# A helical minibinder against phosphoribosyl-ATP pyrophosphatase

The target was phosphoribosyl-ATP pyrophosphatase from Trichlorobacter lovleyi, an enzyme of histidine biosynthesis. Its site was a mostly helical surface, with a cluster of lysines toward one end, a cluster of glutamates toward the other, and a small hydrophobic patch alongside.

Target sequence: MNSNQHILDELYQVILSRKGASPDSSYTASLLHKGVDKILKKVGEEATEVVIAGKGGTDTELIYETADLLYHGLVLLAARDIPADAVWSELQRRFGTSGIVEKAARKE

Starting binder, 88 residues: SLSKKETAERIAKILAPIIKKNEAASKIAKKAGDPILALAFSNLADTLKDIKSDVKNGKIGPGVLAERLATIARKMKRNFRLLGKLLQ

This is the structural model for those sequences.
Amino acid sequence: MNSNQHILDELYQVILSRKGASPDSSYTASLLHKGVDKILKKVGEEATEVVIAGKGGTDTELIYETADLLYHGLVLLAARDIPADAVWSELQRRFGTSGIVEKAARKE
Amino acid sequence: SLSKKETAERIAKILAPIIKKNEAASKIAKKAGDPILALAFSNLADTLKDIKSDVKNGKIGPGVLAERLATIARKMKRNFRLLGKLLQ
Repeated sequence: MNSNQHILDELYQVILSRKGASPDSSYTASLLHKGVDKILKKVGEEATEVVIAGKGGTDTELIYETADLLYHGLVLLAARDIPADAVWSELQRRFGTSGIVEKAARKE
Repeated sequence: SLSKKETAERIAKILAPIIKKNEAASKIAKKAGDPILALAFSNLADTLKDIKSDVKNGKIGPGVLAERLATIARKMKRNFRLLGKLLQ
């Protein structure tokens, strides 16, 4: 079975395993050690990289930057102790709800 | 062989002109009317400054350093290619 959804769950578990590890043992451990504000800065930077690659980069460059953005988003979730499954559940909720119904449900 | 301190100093000296190159490219992109590309260059310059500090303070292992520099080199190549197109 080859599921790319499975790979994001595996990546998140690897990221979790790096919490508390020596900061010079991996880039992930270094980011987690530096803290949430540094991770937030990296998320914004990678969003910029996706824009640049999307405007004038190659397909390969856009794939790399999209993967980097996803990775840093997962590091942020781990740093905030938010399970990645919460994001998958929100996306799944949107599949089952039309945009019009979703907007009405958010009104009191 | 070089001490860990001498190696860190040599790496830091190599990074300094690369930082300046990205800062200069950011200013050029901004003047040419692409503030997003300018931000991409300045973000790389900031990342290189962080790496330089980590190297000087012994806070980065050689495998992590190599991986981060490879990523930066790829992004610089793309950004300078796009700057060249912008200036045409």

The binder met this surface with its second and third helices. At each step a script made one or more swaps in the parent, meaning the best design so far. All structures and binding effects were computed with a model, and none was measured.

## The charged face and its margins

The first step was K75N, in helix 3. Binder Lys75 had formed salt bridges with target Glu46, Glu65 and Asp68 and rested against Glu49. My reading of the prediction was that the swap weakened binding, and it was dropped. Asn75 only grazed target Glu49 and Glu65, suggesting that this acidic cluster favored a long, positive side chain.

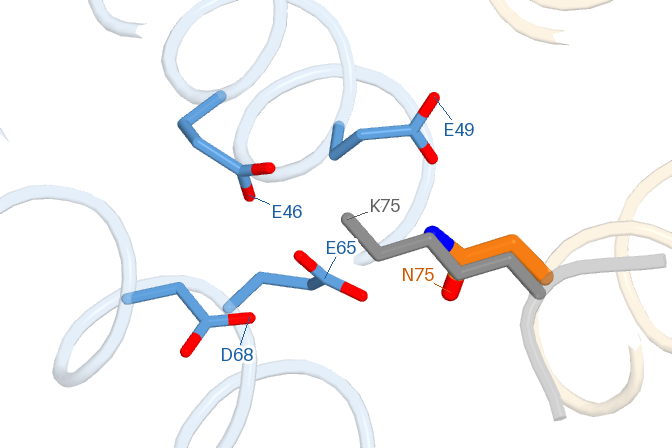
K75N, with the old side chain in gray, the new one in orange, and target Glu46, Glu49, Glu65 and Asp68 in blue. Throughout, dashed lines are the polar contacts of just the one model drawn; only those that persist from model to model count as bonds in the text.

Next came D46E/V64N. Binder Asp46 had paired with target Lys41, while binder Val64 lay against target Ser26 and Tyr27. Per the model, binding moved downward, so the parent stayed. The longer Glu46 hardly met target Lys41, and Asn64 retained only the packing on Tyr27. Either loss could have been responsible, since the swaps were not tried separately.

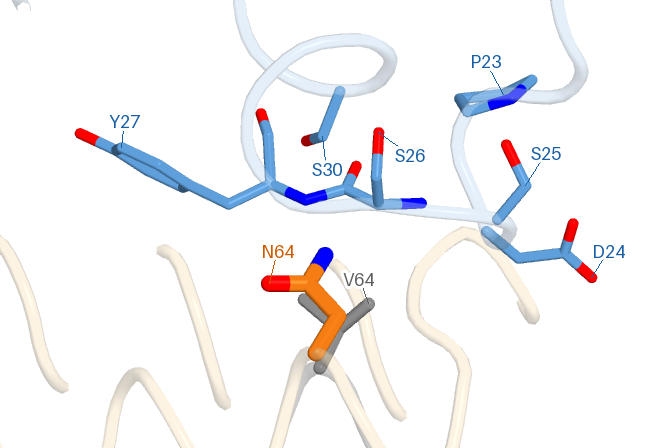
V64N beside the target stretch from Pro23 to Tyr27, with Ser30.

R78N replaced a helix 3 arginine that bridged to target Glu49 and Glu65 and leaned on Ile52 and Glu61. The prediction marked it as roughly affinity-neutral, and it was not kept. Asn78 held only the contact with target Glu61. Exposed salt bridges often gain little over hydration, which may explain why losing these cost so little.

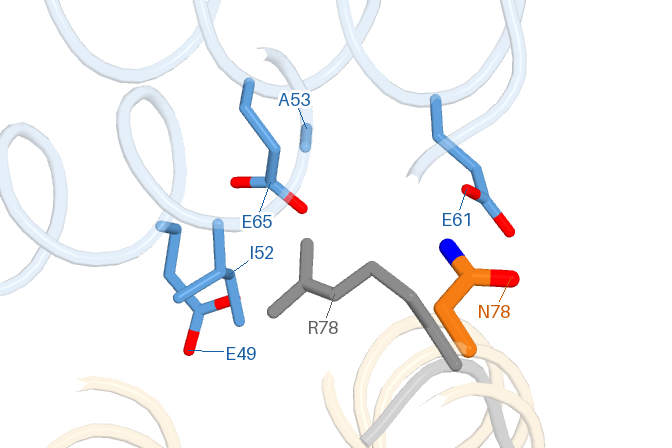
R78N among target Glu49, Ile52, Glu61 and Glu65.

T71D changed a helix 3 threonine with no persistent target contact. Predicted affinity was about maintained, and the parent stood. Asp71 sat near the like charges of target Glu46 and Asp68, but apparently too loosely for repulsion to matter.

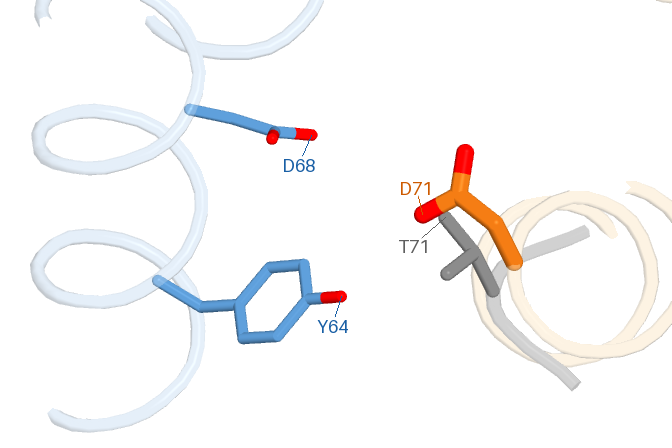
T71D with target Tyr64 and Asp68.

## Helix 2 and the end of helix 3

I36W/T47D altered helix 2, where Ile36 had packed against target Val51 and Ile52, and Thr47 had just brushed target Lys42 and Glu45. This variant's modelled binding was stronger than the parent's, and both swaps were carried forward. Trp36 lay over target Thr48 and Val51, while Asp47 gained a salt bridge to Lys42 despite the nearby Glu45. Binder Lys75 lost its bridge to target Asp68. The broad ring, the new charge pair or both could have supplied the gain.

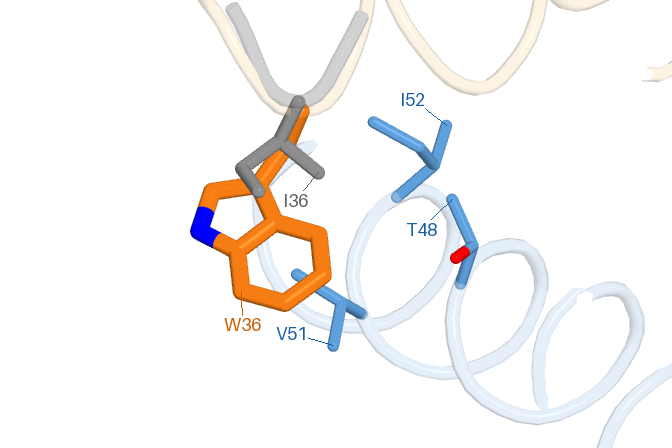
I36W against target Thr48, Val51 and Ile52.

N43R followed, at a helix 2 asparagine that rested on target Glu45. With arginine introduced, the model showed far looser binding, and the swap was discarded. Arg43 did form a salt bridge with target Glu45, while binder Asp46 lost its own with target Lys41. That trade hardly explained so large a drop, and I suspected that arginine was too bulky for this spot.

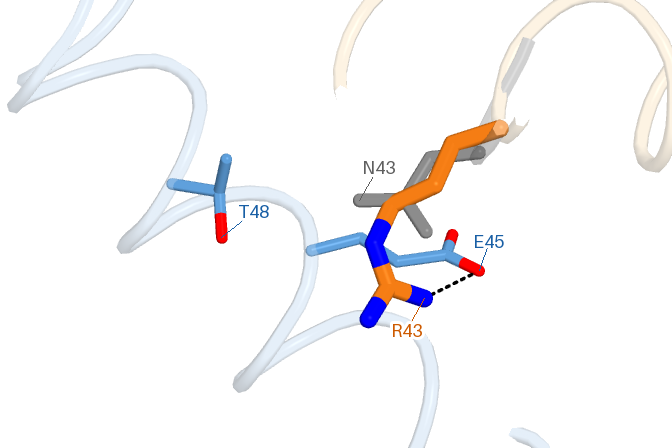
N43R beside target Glu45 and Thr48.

R81M, near the end of helix 3, removed an arginine paired with target Glu61. I took the prediction to mean weaker binding, and the parent was retained. Met81 found no lasting partner. Methionine offers length without charge, so the attraction to target Glu61 was probably what counted.

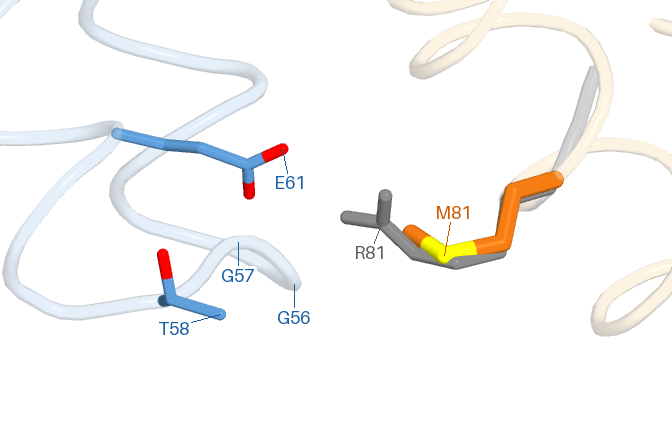
R81M near target Gly56, Gly57, Thr58 and Glu61.

A40L/N43R returned to helix 2, where Ala40 touched target Ile52 and Asn43 touched target Glu45. By the model's estimate, binding fell far below the parent's, and neither swap was kept. The binder could not be placed reliably, leaving no new contacts to interpret. Because N43R alone had already caused a large drop, the step said little about leucine at binder position 40.

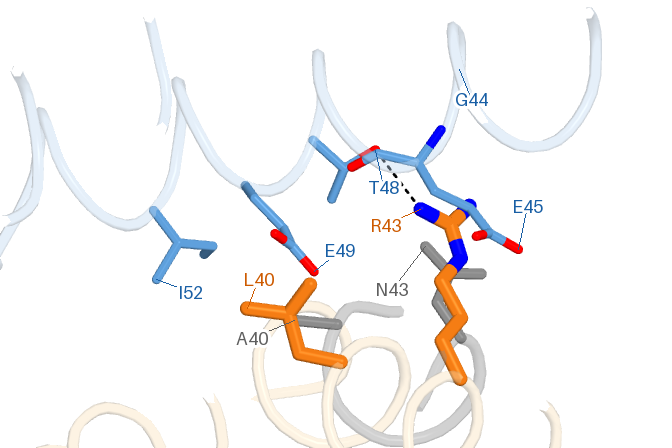
A40L/N43R with target Gly44, Glu45, Thr48, Glu49 and Ile52.

## Helix 3, from the lysines to the glutamates

R68Q changed a binder arginine that lay on target Tyr27, close to target Lys34 and Lys38. The computed verdict was affinity-enhancing, and this became the parent. Gln68 kept the tyrosine contact without bringing a positive charge to the lysines, so relief of repulsion was the likely reason. The bridge from binder Asp46 to target Lys41 disappeared here too, which suggested that it was dispensable.

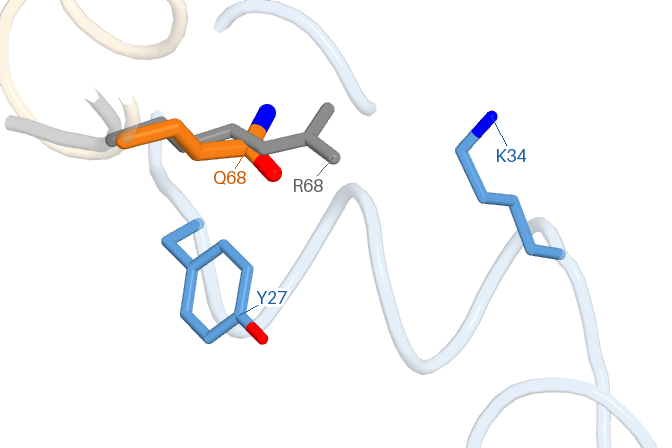
R68Q beside target Tyr27 and Lys34.

N79H involved a binder asparagine that had only skimmed target Glu49 and Ile52. Predicted affinity improved, and the swap was carried forward. His79 hydrogen-bonded to Glu49 and packed against Ile52, a polar ring plausibly suiting this border between acidic and hydrophobic surface. Its neighbors shifted as well: binder Leu82 gained contact with target Ile52 as binder Ala40 and Arg78 lost it, and Arg78 settled against target Glu65.

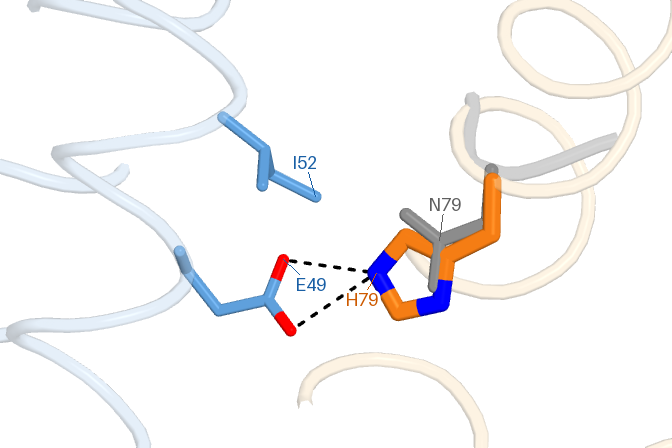
N79H with target Glu49 and Ile52.

R74Q replaced a binder arginine that rested on target Tyr64 and paired with Glu65. The variant's computed binding was on par with that of the parent, which stayed. Gln74 lost the salt bridge and scarcely reached the tyrosine, implying that neither contact contributed much.

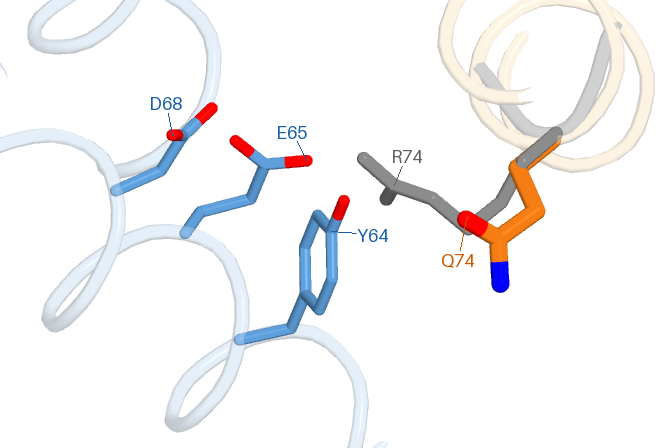
R74Q near target Tyr64, Glu65 and Asp68.

R78Y revisited binder Arg78, which now bridged to target Glu49 and Glu65 and lay against Glu61 and Glu65. With tyrosine in place, predicted binding held about steady, and the swap was not adopted. Tyr78 hydrogen-bonded to target Glu49 and Glu65 and contacted Ile52, Glu61 and Glu65, while binder Lys75 regained a bridge to Glu65. Taken with the earlier asparagine, this pointed to a tolerant position, however well connected it looked.

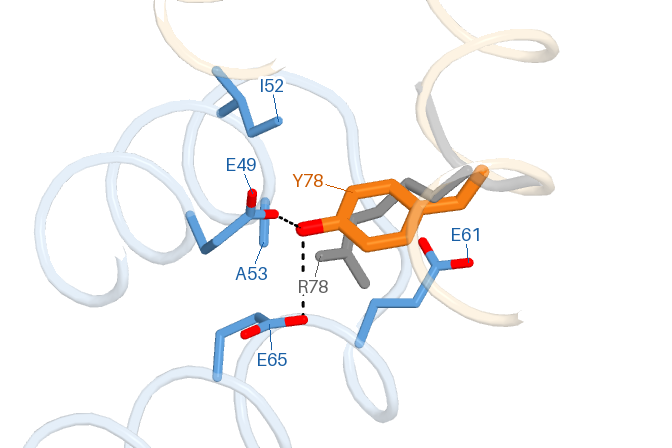
R78Y among target Glu49, Ile52, Glu61 and Glu65.

L82P exchanged the binder leucine that covered target Ile52 and Gly56. Going by the model, I expected weaker binding, and the leucine stayed. Pro82 made no stable contact with the target. Lost hydrophobic packing was a likely cause, although proline, which lacks a backbone amide hydrogen, may also have disturbed the helix.

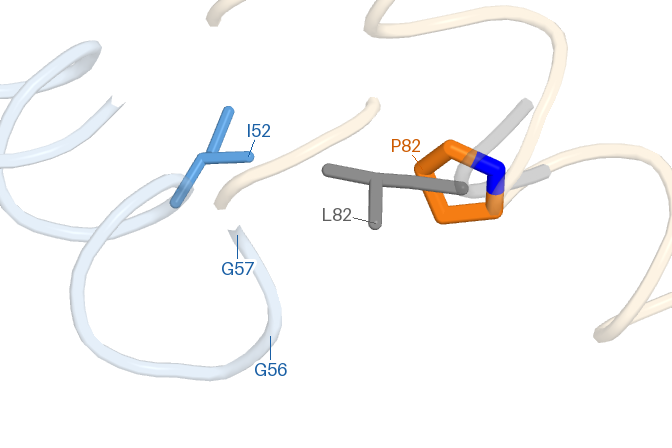
L82P near target Ile52, Gly56 and Gly57.

## The target's tyrosines and the rim

Q68S shortened the binder glutamine lying on target Tyr27. Modelled binding moved neither clearly up nor down, leaving the parent in place. Ser68 made only glancing contact with the ring, supporting the idea that the earlier gain here came from removing charge.

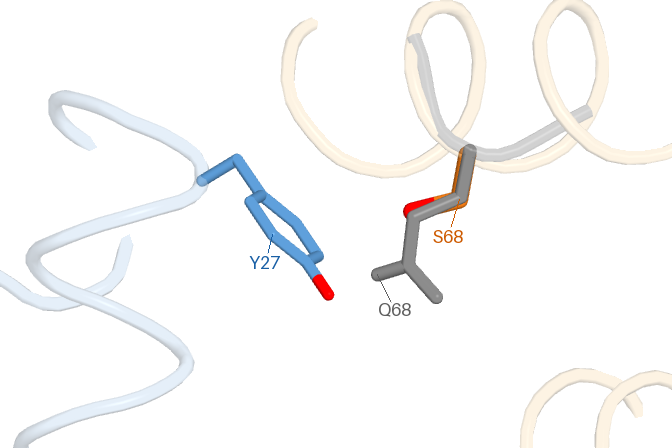
Q68S beside target Tyr27.

R74M again replaced binder Arg74, with its packing on target Tyr64 and its bridge to Glu65. The prediction classed it as about affinity-neutral, and it was not kept. Met74 preserved the packing without the charge. Since glutamine had fared similarly, the position seemed to require neither.

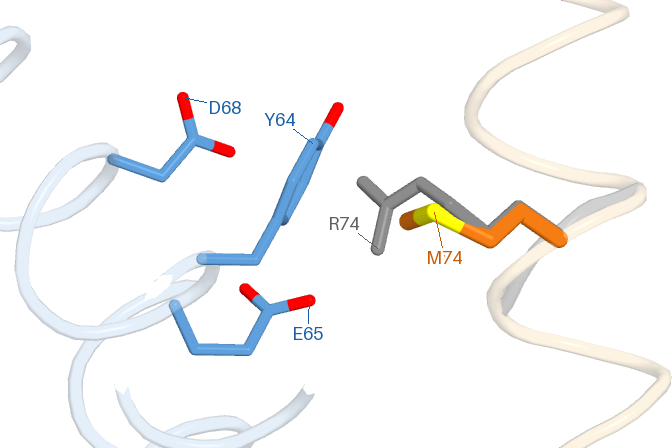
R74M with target Tyr64, Glu65 and Asp68.

P35D changed a helix 2 proline that had no regular partner on the target. Computed affinity was essentially maintained, and the parent stood. Asp35 found no partner either, as one might expect for a position outside the interface.

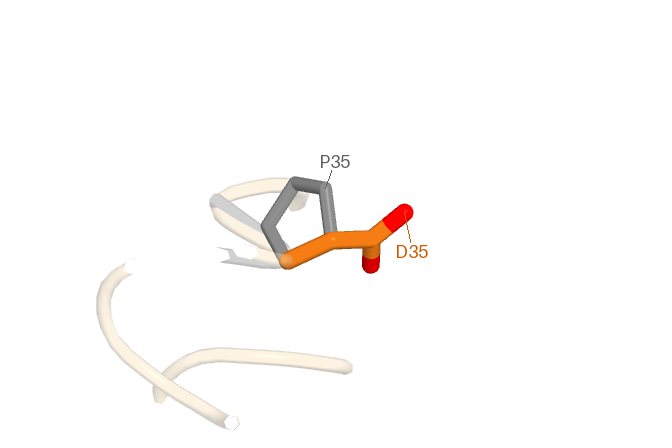
P35D, with no target residue near enough to be drawn.

Q68N put a shorter amide in place of binder Gln68, which rested on target Tyr27. This variant's predicted binding was level with the parent's, so glutamine remained. Asn68 still lay against the ring. Glutamine, serine and asparagine thus performed alike, probably because none brought a positive charge toward the target's lysines.

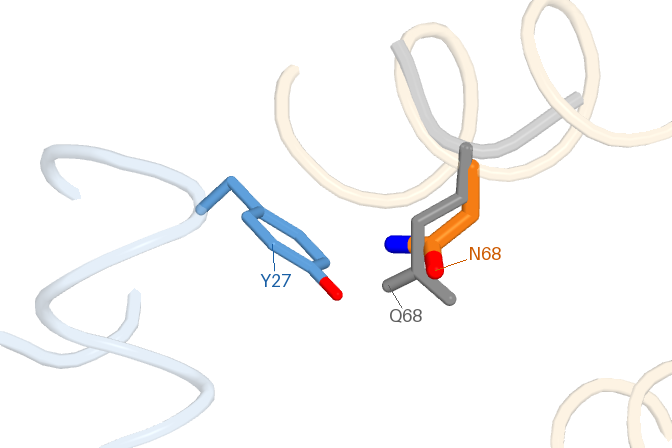
Q68N beside target Tyr27.

## The interface as a whole

The best design carried I36W/T47D/R68Q/N79H. Its predicted binding was far better than that of the start, and its interface was modelled with confidence.

Final sequence: SLSKKETAERIAKILAPIIKKNEAASKIAKKAGDPWLALAFSNLADDLKDIKSDVKNGKIGPGVLAEQLATIARKMKRHFRLLGKLLQ

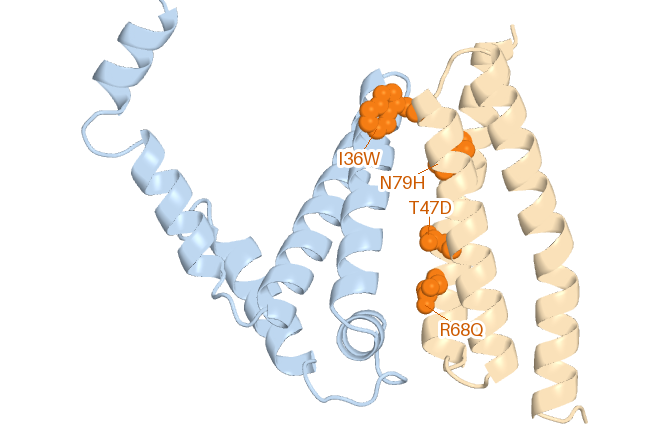
The final complex, with the target in pale blue, the binder in pale orange and the side chains changed by I36W/T47D/R68Q/N79H as orange spheres.

The predictions favored a binder that matched the target's charges region by region. On helix 2, Asp47, Asp50 and Asp54 met target Lys42, Lys41, Lys38 and Lys34, while binder Trp36 and Leu39 covered target Val51 and Thr48. Trp36 and Asp47 were supported only as a pair, and Leu39, Asp50 and Asp54 only by their contacts. Near the lysines, binder position 68 did best with a neutral polar side chain, alongside binder Val64 on target Tyr27.

Farther along helix 3, the model favored positive residues at Lys75 and Arg81, facing target Glu46 and Glu61. It also favored a hydrogen-bonding ring at binder His79, between target Glu49 and Ile52, and a hydrophobic side chain at binder Leu82. Binder positions 74 and 78 tolerated the neutral replacements tried, and positions 35 and 71 accepted aspartate.

The binder changes to avoid, according to the predictions, were arginine at 68, loss of the charge at 75 or 81, proline at 82, the D46E/V64N combination and, above all, arginine in place of the compact Asn43.